# A nanobody against a HipA N-terminal subdomain from Fibrobacter

The target was a HipA N-terminal subdomain 1 domain-containing protein from Fibrobacter, and the sequence used may represent only one domain of it. Its site spanned several β-strands, a few helical residues and the loops at both ends of the chain.

Target sequence: MNSHKIRSACVFYNNILAGYLLQNSRSYTFLYDSNYVVSQNPSIALDMPKKKRLFRSSYLFPYFQGLLPEGANKAFYCERLGIKRTDKFAMLLNLASHETIGAVTIRERSH

Starting nanobody (VHH): EVQLVESGGGVVQPGGSLRLSCAASGSSISNAIMAWYRQAPGKQRELVALIDKNGVTESADSVKGRFTISRVNAKDTVYLQMNSLRPEDTALYYCYMLLVRRTPSTQYWGQGTLVTVSS

The two are predicted to dock like this:
């Protein structure tokens, strides 16, 4: 892993920019967008209240883990996309960008 | 080409202060999230503080109340004021820039500036 690169994605709620998900080699950071915090839109997860704004974890946050495929579907998509089965960030970007379960989407771009 | 150049590192006594600067060239910082990360020898790189495009800051619990990040968009420069320095703050400090735009977001890193806190 290049220790200088942090992979990043924009997280949207109903197509409104909610925040940023960042990964370095061993940890994840989620930061709510400051405009989102003051809006009437809800926190994206119960364990990530927007009032706190900044979250750090050694695991992909449970909300985002719940968006990923499991079992045979995981194996199928990882093979088709050339993604390591352990690379949850890559799976999120490839699988949650357009066809969401619920209101949240995850993209590399801010729109 | 976007470049980040850090400066202001040095050797300082415990309890002392330093001010780090990060000058960006090749892009405006106005629409970027700017941050400082640090890496001590043998340790993982960790977030120290960040400041978003609206000037709202967040910092690691270990530096809260002692370090202040700020930005001056007109100079394309970000600062880290470090007060009440401790030996455990000794690290290579890196400037980080995340450009959030319609195309894929782009990240940039500086080469780092060394801060040594020793008695």
């Amino acid at each position: 892993m290049n220790s200088h690169k942090i992979r990043s994605a924009c997280v949207f709620y109903n197509n409104i920019l909610a925040g940023y998900l960042l990964q370095n080699s061993r940890s994840y950071t989620f930061l709510y967008d400051s405009n989102y915090v003051v809006s009437q839109n809800p926190s994206i997860a119960l364990d990530m209240p927007k009032k706190k704004r900044l979250f750090r974890s050694s695991y992909l946050f449970p909300y985002f883990q719940g968006l990923l495929p499991e079992g045979a579907n995981k194996a199928f998509y990882c093979e088709r996309l050339g993604i390591k089965r352990t690379d949850k960030f890559a799976m999120l970007l490839n699988l949650a960008s357009h066809e969401t379960i619920g209101a949240v989407t995850i993209r590399e771009r801010s729109h | 080409e976007v470049q980040l150049v850090e400066s202001g590192g040095g050797v300082v006594q415990p309890g002392g202060s330093l001010r780090l600067s990060c000058a960006a060239s090749g892009s405006s910082i106005s629409n970027a999230i700017m941050a400082w990360y640090r890496q001590a020898p043998g340790k993982q790189r960790e977030l120290v503080a960040l400041i978003d495009k609206n000037g709202v800051t967040e910092s690691a619990d270990s530096v809260k109340g002692r370090f202040t990040i700020s930005r001056v968009n007109a100079k394309d420069t970000v600062y880290l004021q470090m007060n009440s320095l401790r030996p455990e703050d000794t690290a290579l400090y890196y400037c980080y820039m995340l450009l959030v735009r319609r195309t894929p977001s782009t990240q940039y890193w500086g080469q780092g500036t060394l801060v040594t806190v020793s008695s």

Residues are numbered sequentially along each chain, not by an antibody scheme. All structures and outcomes came from computation, and none was measured in an experiment. A script chose the substitutions, making each design from the best design so far. The starting nanobody had no reliably modelled position on the target.

## K53S, Y96E and P104K

The first design combined K53S in CDR2 with Y96E and P104K in CDR3, three positions with no assignable contacts. Introduced into the starting nanobody, the substitutions impaired predicted binding. The complex remained uncertain, so no one substitution could be blamed, and all were dropped.

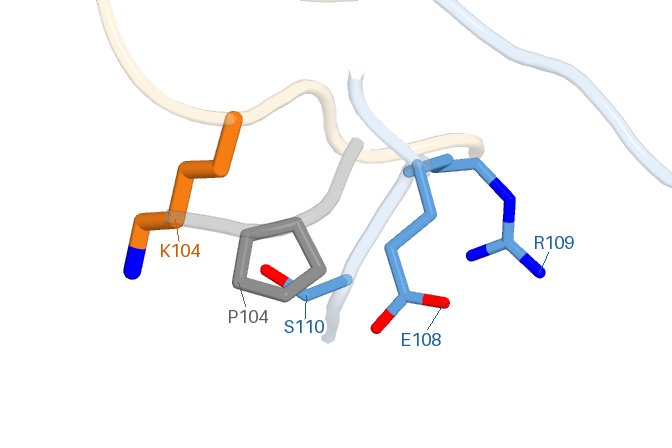
P104K beside target E108, R109 and S110, with the old side chain gray, the new one orange and target residues blue, as in all close-ups. Each close-up shows one of several predicted models, with close polar atoms joined by dashes; the discussion ignores those that don't recur across predictions.

## E58D

E58D shortened an acidic CDR2 side chain whose partners were unknown. Per the model, binding moved downward relative to the start. No dependable pose emerged to explain this, and glutamate stayed.

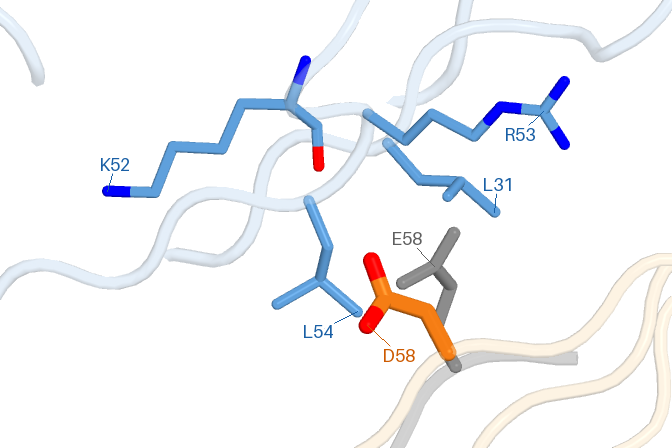
E58D with target L31, K52, R53 and L54.

## Y96E, V100S and S105T

Y96E, V100S and S105T all fell in CDR3, where contacts were still undefined. The model suggested that they left affinity lower than before. Two hydrophobic side chains had become polar, but without a credible complex the cause was unclear. The design was discarded.

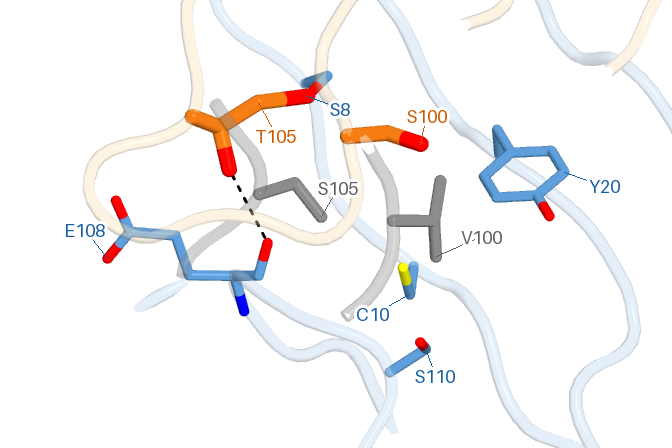
S105T and V100S with target S8, C10, Y20, E108 and S110.

## D52E, V56W and Q107V

D52E and V56W enlarged two CDR2 residues, while Q107V removed an amide from CDR3. None of the old residues had a known partner. Together, the substitutions pushed predicted binding downward. The nanobody still could not be placed, and they were not kept.

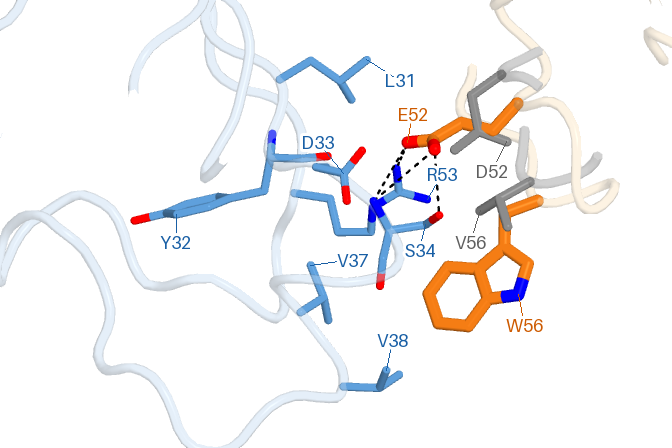
D52E and V56W with target residues including L31, D33, S34 and R53.

## E58R

E58R reversed the charge of the CDR2 glutamate, again without established contacts to go on. Its predicted effect was weaker binding. The unresolved pose offered no explanation, and the starting nanobody remained the best design so far.

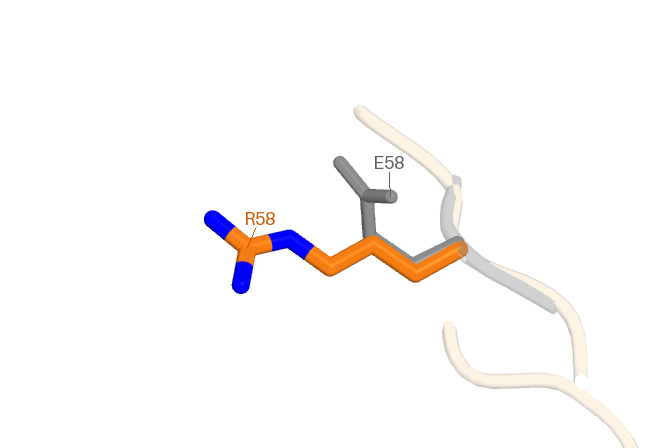
E58R, with the old binder overlaid on the new pose and no target residue near enough to be drawn.

## S105L

S105L replaced a small polar CDR3 residue, with no defined contacts, by a branched hydrophobic one. Swapped into the starting nanobody, it boosted predicted binding and was carried forward.

For the first time, the model placed the nanobody with confidence. L105 lay against target strand residues S8, A9 and C10, and its backbone hydrogen-bonded to the backbone of target E108. Small side chains leave room on a strand's surface, and leucine probably filled that room well enough to anchor CDR3.

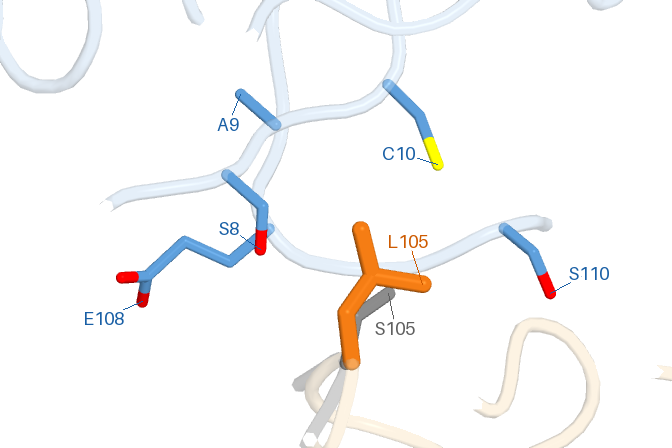
S105L with target S8, A9, C10, E108 and S110.

## K53Y

K53Y put an aromatic residue in CDR2, where lysine had only grazed target D33. Per the model, binding moved sharply upward, and this became the best design so far.

Y53 formed a hydrogen bond to target D33. Nearby, binder N54 gained a hydrogen bond to target N35, binder V56 settled against target S34, and framework L47 met target L54, although binder I33 lost its contact with target L31. Lysine might seem the natural partner for aspartate, but it had scarcely engaged it. The stiffer tyrosine apparently presented its hydroxyl at a useful distance and helped seat the whole loop.

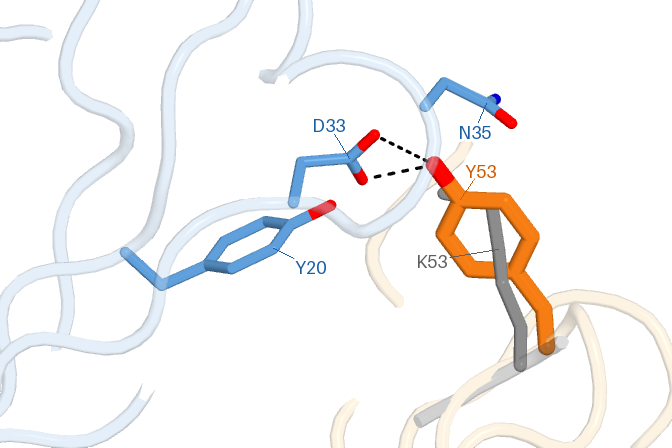
K53Y with target Y20, D33 and N35.

## T103D

T103D added a negative charge to CDR3, where threonine rested against target R109 and hydrogen-bonded to target H111. The model suggested that it left affinity lower than before, and threonine was retained.

D103 still touched target R109, but formed no salt bridge and lost the bond to H111. Framework R45 and W109 also lost contacts with N2 and H4 at the target's N-terminus. Aspartate seemed to give up a working hydrogen bond without profiting from the neighbouring arginine.

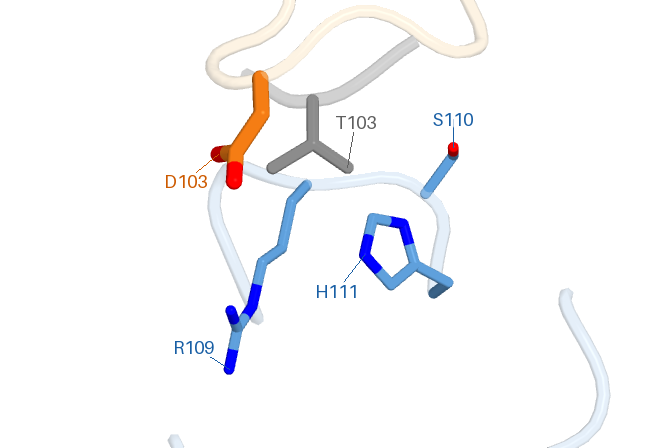
T103D with target R109, S110 and H111.

## P104T

P104T replaced a CDR3 proline that only brushed target E108. The substitution pushed predicted binding downward and was set aside.

T104 made only glancing contact with target E108 and R109. Binder L98 gained packing against target Y20, but binder T103 no longer packed on target R109, and hydrogen bonds were lost from the binder V100 backbone to target S110 and from binder R45 to target N2. Proline restricts backbone geometry, so in this version of the loop it may have held its neighbours in place.

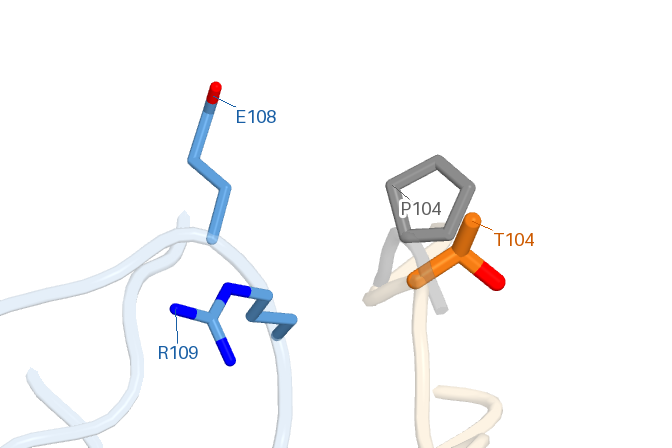
P104T with target E108 and R109.

## R101H

R101H shortened a CDR3 residue that lay at the fringe of target N35 and S110. The predicted effect was weaker binding, so arginine stayed. H101 made a backbone hydrogen bond to target S110, while the adjacent binder V100 lost its own. This exchange did not clearly account for the decline.

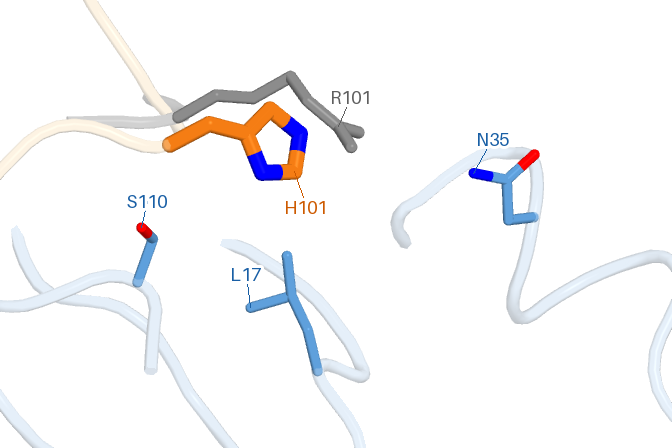
R101H with target L17, N35 and S110.

## E58V, V100L and L105W

This design combined E58V, V100L and L105W. Binder E58 had packed against target R53 and L54 and formed a salt bridge with that arginine. Binder V100 had touched target Y20 and bonded through its backbone to S110, while binder L105 covered target S8, A9 and C10.

Swapped into the best design so far, the substitutions severely impaired predicted binding and were rejected. The model could no longer place the nanobody reliably. Losing the salt bridge and crowding the leucine site with tryptophan were both plausible causes, but neither could be separated from the other or from V100L.

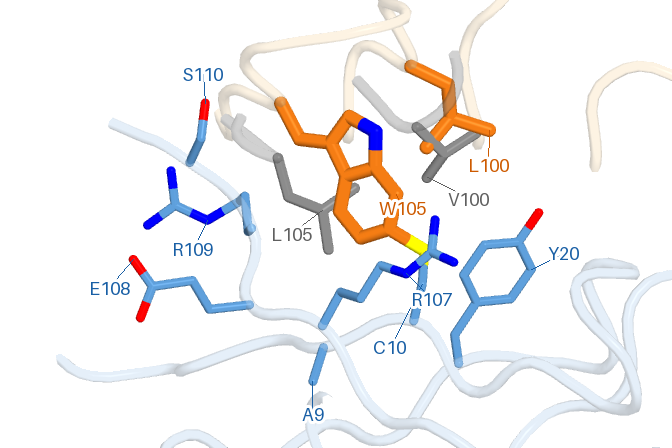
L105W and V100L with target residues including A9, C10, Y20 and E108.

## V100I, P104T and Q107N

V100I, P104T and Q107N altered CDR3 together. Binder V100 had contacted target Y20 and S110, and P104 had skimmed target E108. Binder Q107 had packed against target I6 and hydrogen-bonded to its backbone. Per the model, binding moved upward, and all three substitutions were carried forward.

N107 kept both interactions with target I6 and added a hydrogen bond to target S8. I100 still lay against target Y20, while backbone bonding to target S110 passed to binder R101. T104 remained peripheral, and binder Y53 gained a hydrogen bond to target Y20. Binder Y37, R45 and T103 lost interactions with target I6, N2 and R109, respectively.

The shorter amide may have suited the target strand, but no substitution could take sole credit. Since P104T alone had been unfavorable, its partners probably offset its cost or changed its setting.

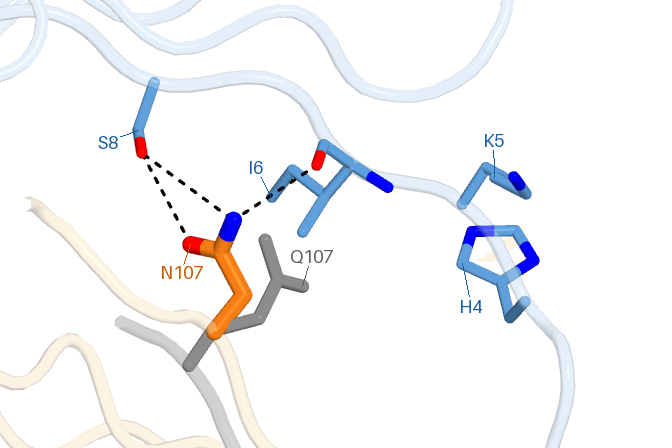
Q107N with target H4, K5, I6 and S8.

## T103D in the revised CDR3

T103D was tried again, now that threonine made only marginal contact with target E108 and R109. The model suggested that it left affinity about where it was, and the best design so far was unchanged.

D103 was equally peripheral. Earlier, this substitution had removed a hydrogen bond to target H111, whereas here there was none to lose. Its cost appeared to depend on what the threonine was doing.

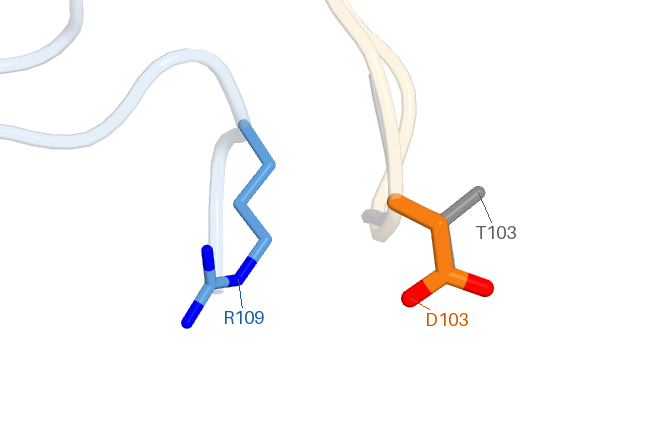
T103D with target R109.

## D52E, V56T and I100Y

D52E, V56T and I100Y spanned two loops. Binder D52 had hydrogen-bonded to target S34 and formed a salt bridge with target R53, binder V56 had packed against both, and binder I100 had rested on target Y20. The combination pushed predicted binding steeply downward and was discarded.

No trustworthy pose remained. The longer acid might have misplaced its carboxylate, threonine might have weakened a nonpolar contact, or tyrosine might have been too bulky. Their effects could not be disentangled.

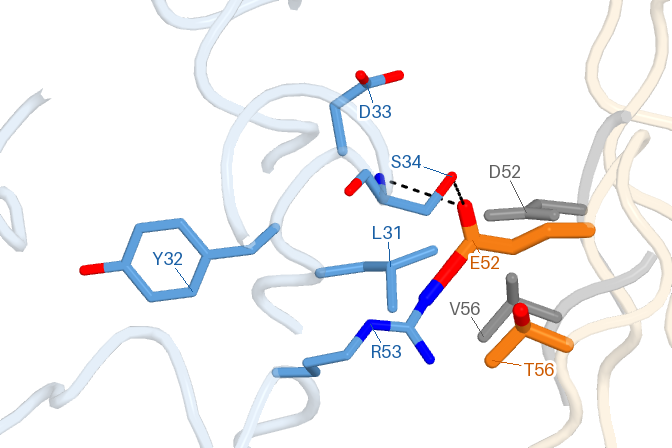
D52E and V56T with target L31, Y32, D33, S34 and R53.

## T104A

T104A trimmed a CDR3 side chain that only grazed target E108 and R109. Predicted binding became neither appreciably stronger nor weaker, and threonine stayed. Alanine made the same faint contacts, suggesting that the threonine hydroxyl contributed little.

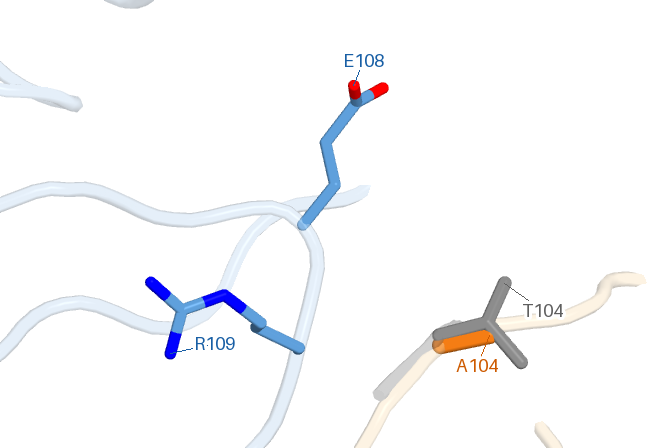
T104A with target E108 and R109.

## Y96D

Y96D replaced a CDR3 aromatic ring, packed against target I6, with a short acid. Swapped into the best design so far, it greatly impaired predicted binding and was not kept.

D96 hardly reached target I6, and new packing there by binder Y37 did not compensate. Binder Y53 lost its hydrogen bond to target Y20, and binder R101 and R102 lost their backbone pairing with target S110 and H111. Exchanging a broad nonpolar contact for a charge probably unsettled the wider interface. The earlier designs containing Y96E were consistent with this, though neither isolated it.

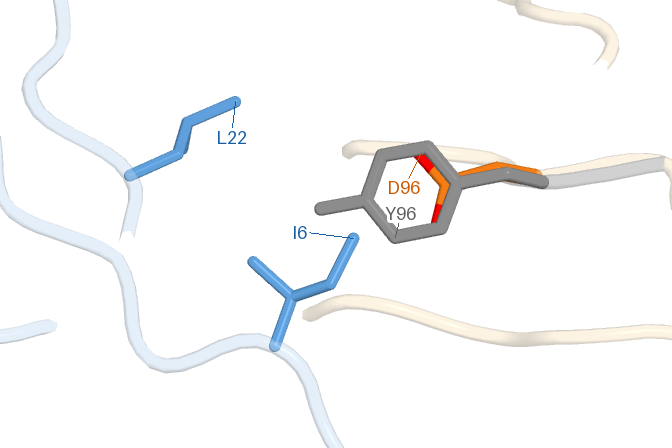
Y96D with target I6 and L22.

## L98I

L98I exchanged one isomer for another at a CDR3 position only lightly touching target S8, Y20 and L22. Per the model, binding moved far downward, and leucine was retained.

The nanobody lost its well-defined pose, a result that such slight contacts did not explain. Isoleucine branches closer to the backbone and may have disturbed the shape of CDR3.

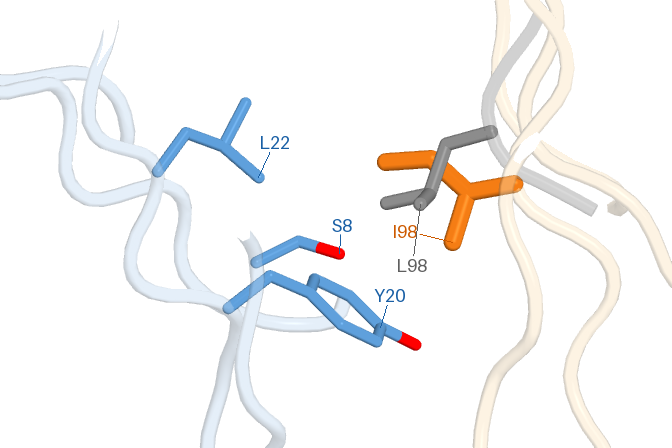
L98I with target S8, Y20 and L22.

## The best design overall

The best design carried K53Y, V100I, P104T, S105L and Q107N. It had a confidently modelled interface and far stronger predicted binding than the start.

Final nanobody: EVQLVESGGGVVQPGGSLRLSCAASGSSISNAIMAWYRQAPGKQRELVALIDYNGVTESADSVKGRFTISRVNAKDTVYLQMNSLRPEDTALYYCYMLLIRRTTLTNYWGQGTLVTVSS

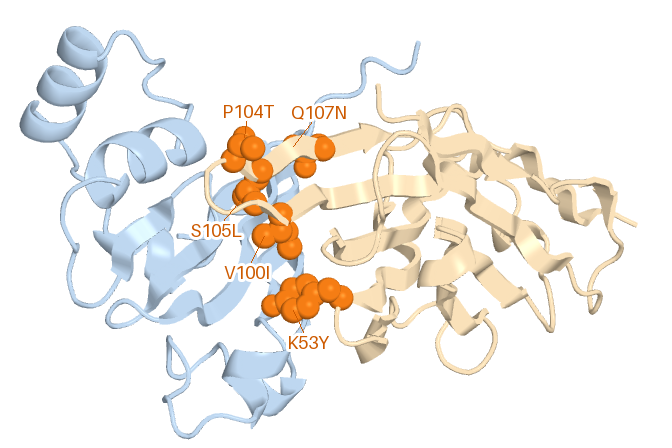
The whole final complex, with the target pale blue, the binder pale orange and side chains that differ from the start shown as orange spheres.

## What the target wanted from a binder

In CDR3, the predictions favored leucine at 105 over target S8, A9 and C10, and an aromatic ring at 96 against target I6. The best design also placed an aliphatic residue at 100 against target Y20 and a short amide at 107 beside target I6 and S8, although neither was tested alone. Binder R101, R102 and L105 paired backbone to backbone with the target's C-terminal tail, while framework R45 and W109 lay against its N-terminal segment.

In CDR2, the predictions favored tyrosine at 53, hydrogen-bonded to target D33 and Y20. They also supported keeping the acids D52 and E58 around target R53, with binder N54 and V56 beside target S34.

The predictions argued against an acid at binder position 96, isoleucine at 98 and histidine at 101, and against combinations that altered the CDR2 acids while enlarging CDR3 packing residues. Binder positions 103 and 104 tolerated the substitutions tried only in the revised loop, so a light contact was never enough to mark a residue as free to change.